Side-chain substitutions in a minibinder against a lipocalin-like protein

The starting design is an 82-residue minibinder that rests against its target, a lipocalin-like domain-containing protein from Bacteroidales, mainly through its first strand, its first helix and the loop between them. All structures and binding effects described here are predictions from computer-modelled interfaces, not measurements.

Target sequence: MNFKGSHVLLLFFLSNLLFLSCSDDKDILKLDAESLKQTSWSGQHIESYNGGENVLYSEVGIIFYTTETGRYDLKYETDVDPSITEFEYFVDGKLLFIKNNISLGGYWLLIEKSKDKMVLEQSSGGEYSYKATLILERRH

Starting binder sequence: MLRPLSPLFNVRIRKNVPRREIAEVLKFKILSFLDDDVEVDVEEEDDSVTITVETDDVEYQIVVSDEDDDTQLVQVYKRDKQ

The binder's first strand runs along target residues Tyr76 to Asp79, and the following loop meets target Asn54 to Leu56. The helix lies across target Tyr49, Tyr128 and Tyr130 and reaches the loop bearing Ile102. Each trial makes one substitution in the binder's parent sequence, the best design up to that point.

In the first trial, Val17Met is likely to be highly detrimental to binding. Binder Val17 sits in the loop, against target Tyr49, Asn54 and Leu56, whereas the methionine variant has no reliable bound arrangement. A compact, branched side chain seems to fit this space better than a long, flexible one.

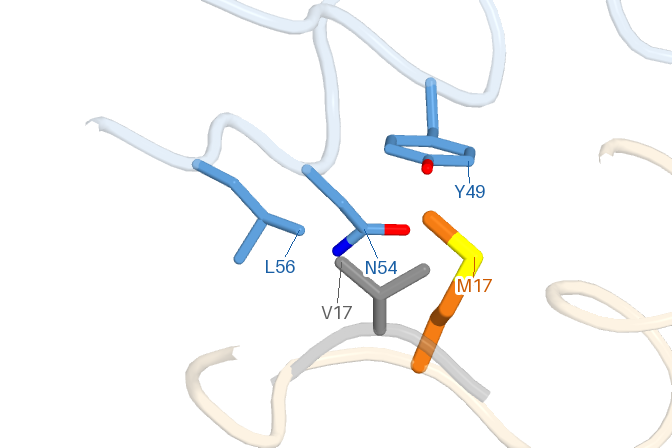
Val17Met, laid onto the parent's pose, beside target Tyr49, Asn54 and Leu56, with the old side chain gray, the new one orange and target residues blue. The close-ups each come from a single predicted structure, whose polar contacts are dashed; the text follows the consensus of the predictions, so the two can differ.

The Glu24Leu variant is probably a much weaker binder than the parent sequence. Glu24, in the binder's helix, lies against target Tyr128 and near the like charge of target Glu127. Leucine would remove that repulsion, yet the complex can no longer be modelled with confidence. The contacts do not explain why.

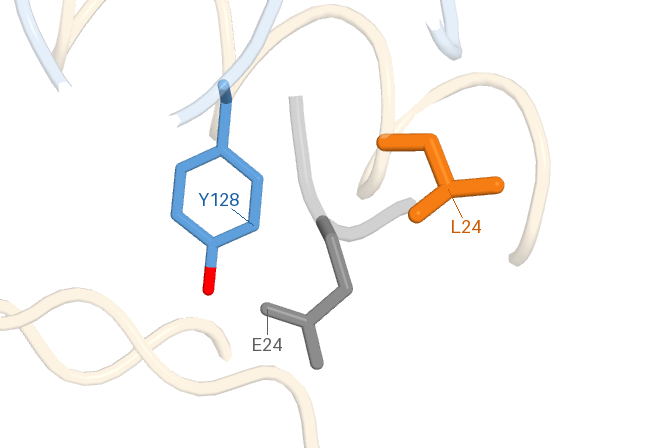
Glu24Leu beside target Tyr128.

The predicted outcome of Ile30Ala is a large loss of binding. The helical Ile30 presses against target Ile102, and with alanine no convincing complex emerges. A lone methyl group is presumably too small to maintain this hydrophobic contact.

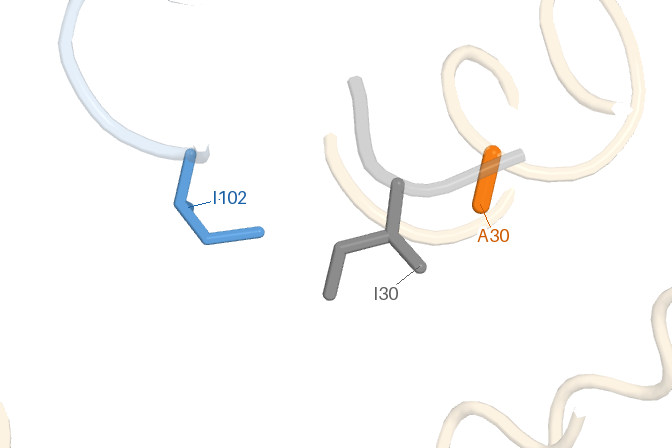
Ile30Ala, laid onto the parent's pose, beside target Ile102.

Once Ile30Leu is introduced, the binder is expected to bind neither more tightly nor more weakly. Leucine keeps the contact with target Ile102, while binder Lys29 gains a hydrogen bond to target Gln122 and binder Phe33 trades target Ile102 for Asn101. An aliphatic side chain of the same size appears to serve equally well, and the parent keeps isoleucine.

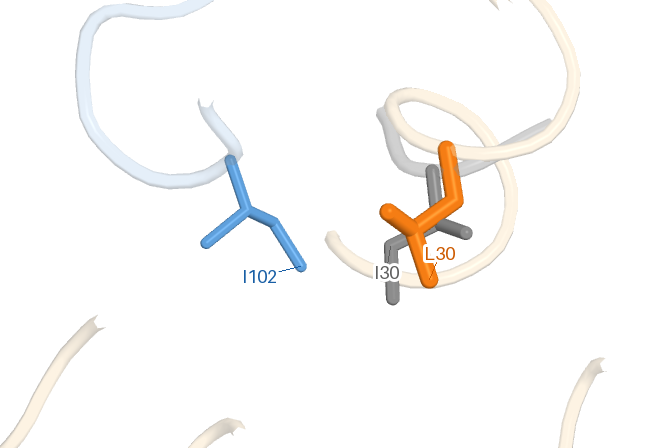
Ile30Leu beside target Ile102.

The Ile13Val variant, built from the same parent, is predicted to be the stronger binder. Ile13, in the first strand, lies against target Tyr76 and forms a backbone hydrogen bond with target Thr78. Valine retains both and also touches target Leu56. Elsewhere, binder Thr71 meets target Thr78, while binder Asn16 loses its backbone hydrogen bond to target Asn54 and binder Phe28 leaves target Gly126. The smaller side chain, still well suited to a strand, may let the binder settle more favorably. Val13 enters the parent sequence.

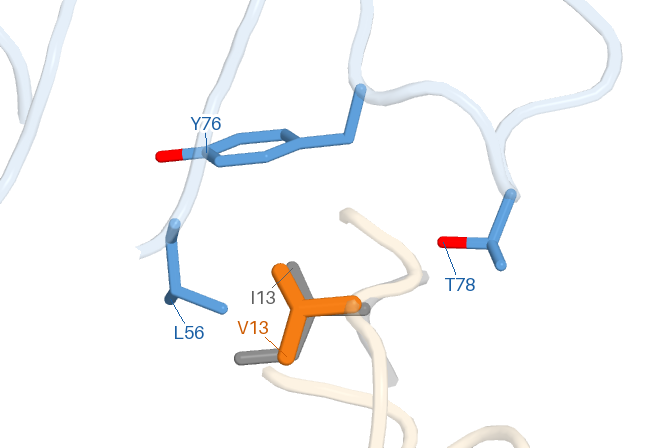
Ile13Val beside target Leu56, Tyr76 and Thr78.

Relative to this new parent, Arg12Tyr is likely to harm binding severely. Binder Arg12, in the first strand, rests on target Thr78 and Asp79 and makes backbone hydrogen bonds with both. The tyrosine variant cannot be placed reliably. Since tyrosine offers the same backbone groups, the cause may be its rigid ring or the loss of positive charge beside an acidic loop.

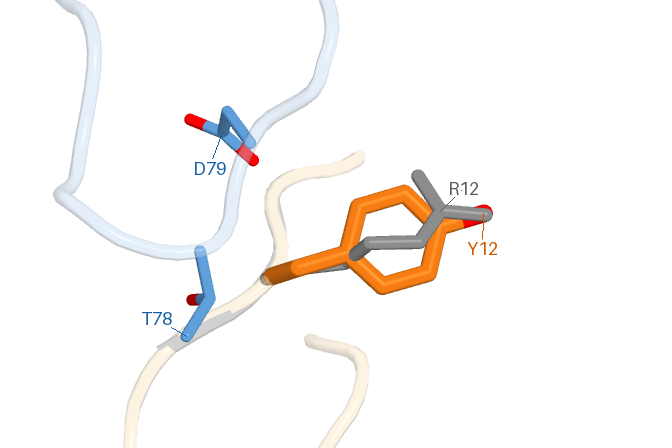
Arg12Tyr beside target Thr78 and Asp79.

The Ile30Phe variant is probably a far weaker binder than its parent. The contact of Ile30 with target Ile102 gives way to an uncertain complex. Taken with the alanine and leucine trials, this suggests that the position needs a medium-sized aliphatic group, and that hydrophobicity alone is insufficient.

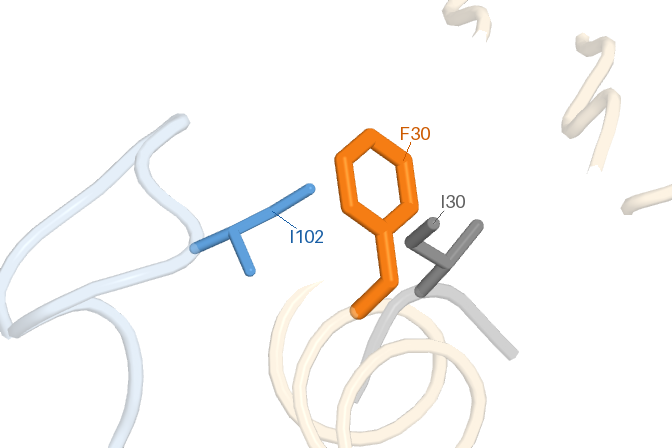
Ile30Phe beside target Ile102.

The computed outcome of Phe28Pro is a large loss of binding. In the parent, Phe28 extends from the helix to target Ser124; with proline, no dependable binding mode is found. Proline removes the aromatic surface and cannot donate a helical backbone hydrogen bond, and either change could be responsible.

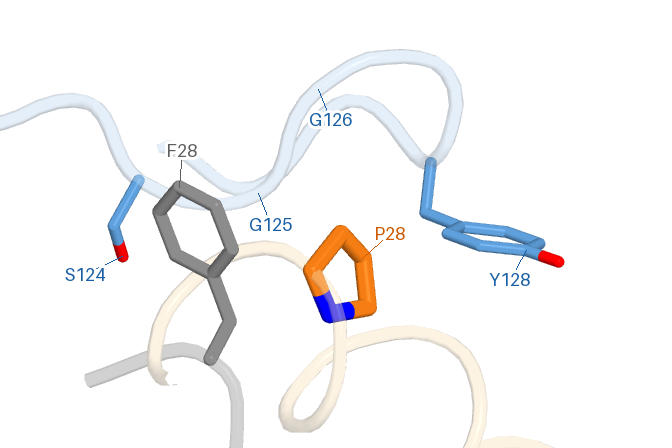
Phe28Pro, laid onto the parent's pose, beside target Ser124, Gly125, Gly126 and Tyr128.

With Val40Thr, the design is predicted to become a weaker binder. Neither residue at this position in the binder's second strand touches the target consistently, so the contacts offer no explanation. A hydroxyl in place of a methyl group may disturb the binder's own packing.

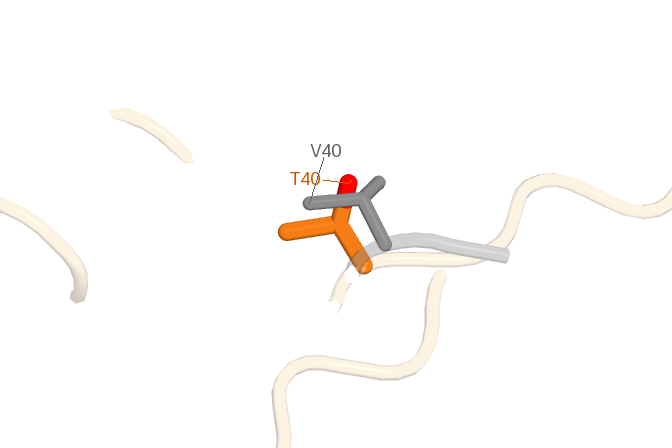
Val40Thr, with no target residue close enough to be drawn.

The Arg14His variant is also expected to be weaker than its parent. Arg14, in the binder's first strand, lies along target Glu77, whereas histidine only grazes target Leu56 and Thr78. Binder Asn16 regains its backbone hydrogen bond to target Asn54, evidently without compensating. Arginine's reach and positive charge probably suit the glutamate better than a short, mostly neutral ring does.

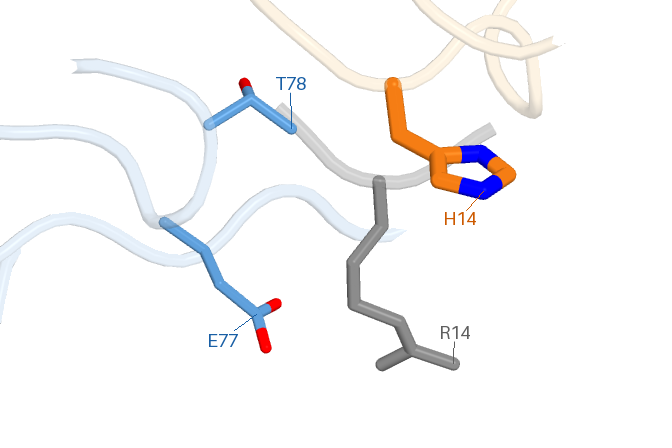
Arg14His beside target Glu77 and Thr78.

Ile22Pro is likely to be strongly detrimental to binding. Binder Ile22 sits in the helix against target Tyr49, and the proline variant has no trustworthy position on the target. As at position 28, the substitution both removes a hydrophobic contact and risks distorting the helix.

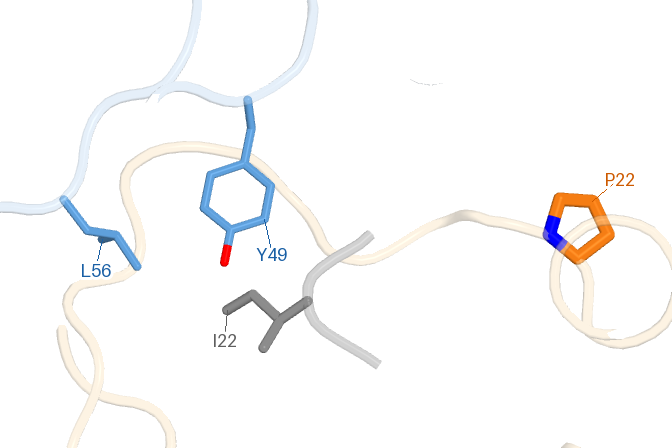
Ile22Pro, laid onto the parent's pose, beside target Tyr49 and Leu56.

The Phe9Leu variant is probably a stronger binder than the parent sequence. Phe9, in the first strand, leans on target Ile102, while leucine only brushes Ile102 and Ser103. Added contact therefore does not account for the result, although the smaller side chain might ease crowding around this target loop. Leu9 is carried forward.

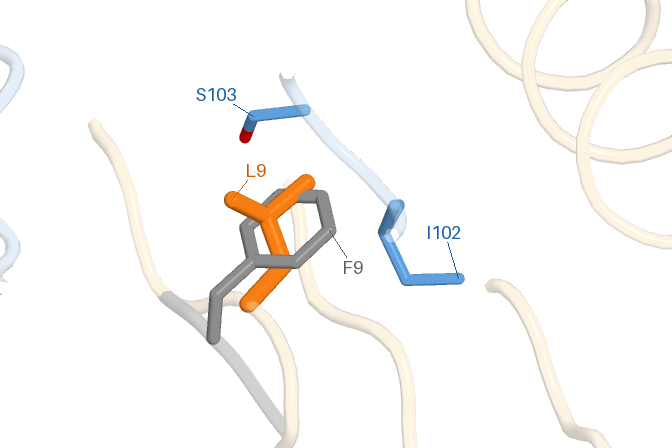
Phe9Leu beside target Ile102 and Ser103.

The modelled outcome of Lys29Val is a steep loss of binding. From the helix, binder Lys29 donates hydrogen bonds to the backbone of target Ser103 and to target Tyr130, and also lies against that tyrosine. The valine variant yields no credible complex. Its short, nonpolar side chain can supply neither hydrogen bond, which plausibly explains the loss.

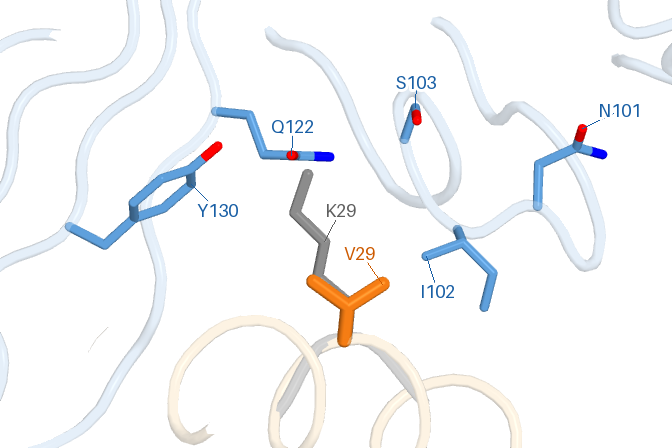
Lys29Val, laid onto the parent's pose, beside target Asn101, Ile102, Ser103, Gln122 and Tyr130.

Once Glu21Ser is introduced, the design is predicted to bind more tightly. Glu21, in the binder's helix, rests against target Tyr128; serine instead forms a hydrogen bond with target Asn50, and binder Asn16 recovers its backbone hydrogen bond to target Asn54. A small hydroxyl-bearing residue may let this end of the helix and the adjoining loop fit the target more closely. Ser21 joins the parent sequence.

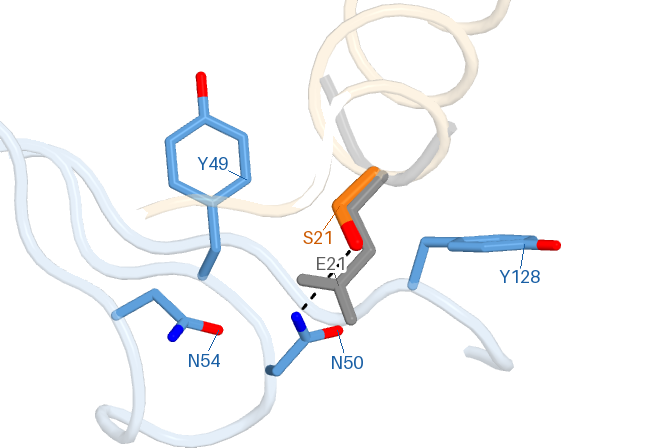
Glu21Ser beside target Tyr49, Asn50, Asn54 and Tyr128.

The Tyr77Trp variant, built from this updated parent, is computed to be neither stronger nor weaker. Position 77, in the binder's fifth strand, makes no lasting contact with the target as either residue. The larger ring seems to be tolerated without contributing, and tyrosine stays.

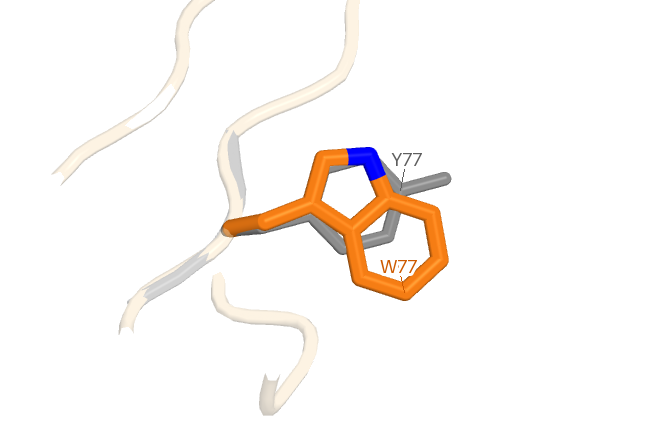
Tyr77Trp, with the parent laid onto the new pose and no target residue close enough to be drawn.

Val11Ile is likely to be neutral for binding. Both residues, in the binder's first strand, lie against target Tyr76, and the extra carbon finds no new partner. Either branched side chain appears adequate, so the parent keeps valine.

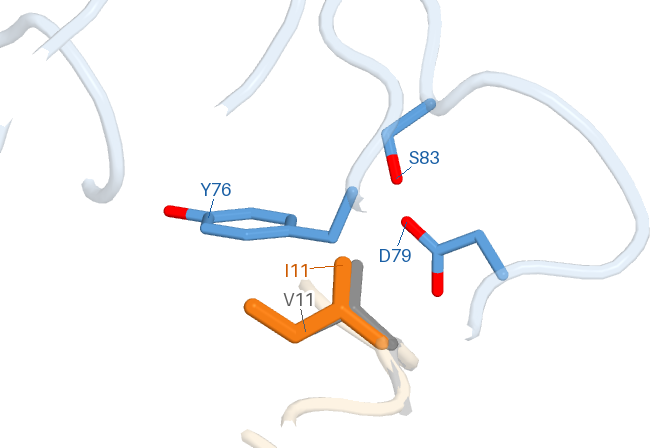
Val11Ile, with the parent laid onto the new pose, beside target Tyr76, Asp79 and Ser83.

The best design overall carries Phe9Leu, Ile13Val and Glu21Ser. Its interface is modelled with confidence, and its predicted binding is far stronger than that of the starting design.

Final binder sequence: MLRPLSPLLNVRVRKNVPRRSIAEVLKFKILSFLDDDVEVDVEEEDDSVTITVETDDVEYQIVVSDEDDDTQLVQVYKRDKQ

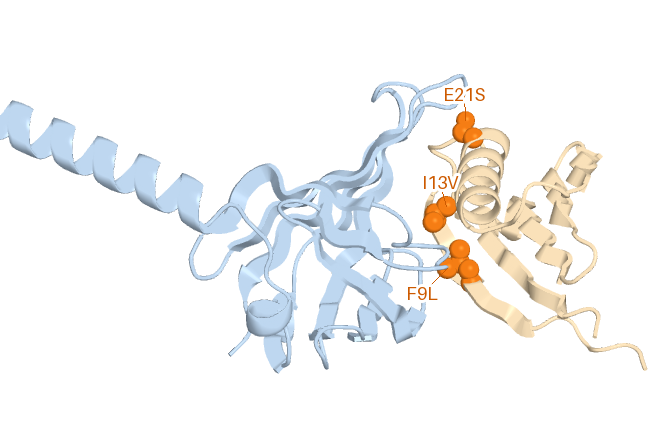
The final complex, with the target pale blue, the binder pale orange and the side chains that differ from the start shown as orange spheres.

For this target, the predictions favor a binder strand that makes backbone hydrogen bonds with target Thr78 and Asp79, with arginine at binder positions 12 and 14 beside the acidic loop, the latter forming a salt bridge with target Glu77. Branched aliphatic residues suit the target surface formed by Tyr49, Leu56 and Tyr76: valine or isoleucine at binder position 11, valine at 13 and 17, and isoleucine at 22. Around target Ile102, they favor isoleucine or leucine at binder position 30, and leucine over phenylalanine at 9. The helix does best with a small hydrogen-bonding residue at 21 for target Asn50, and a long donor, lysine, at 29 for target Ser103, Gln122 and Tyr130, while retaining Glu24 and Phe28. The predictions disfavor proline in this helix, much smaller or aromatic residues at 30, methionine at 17, leucine at 24, rings in place of the two arginines, and threonine at 40, even though that position makes no steady contact with the target.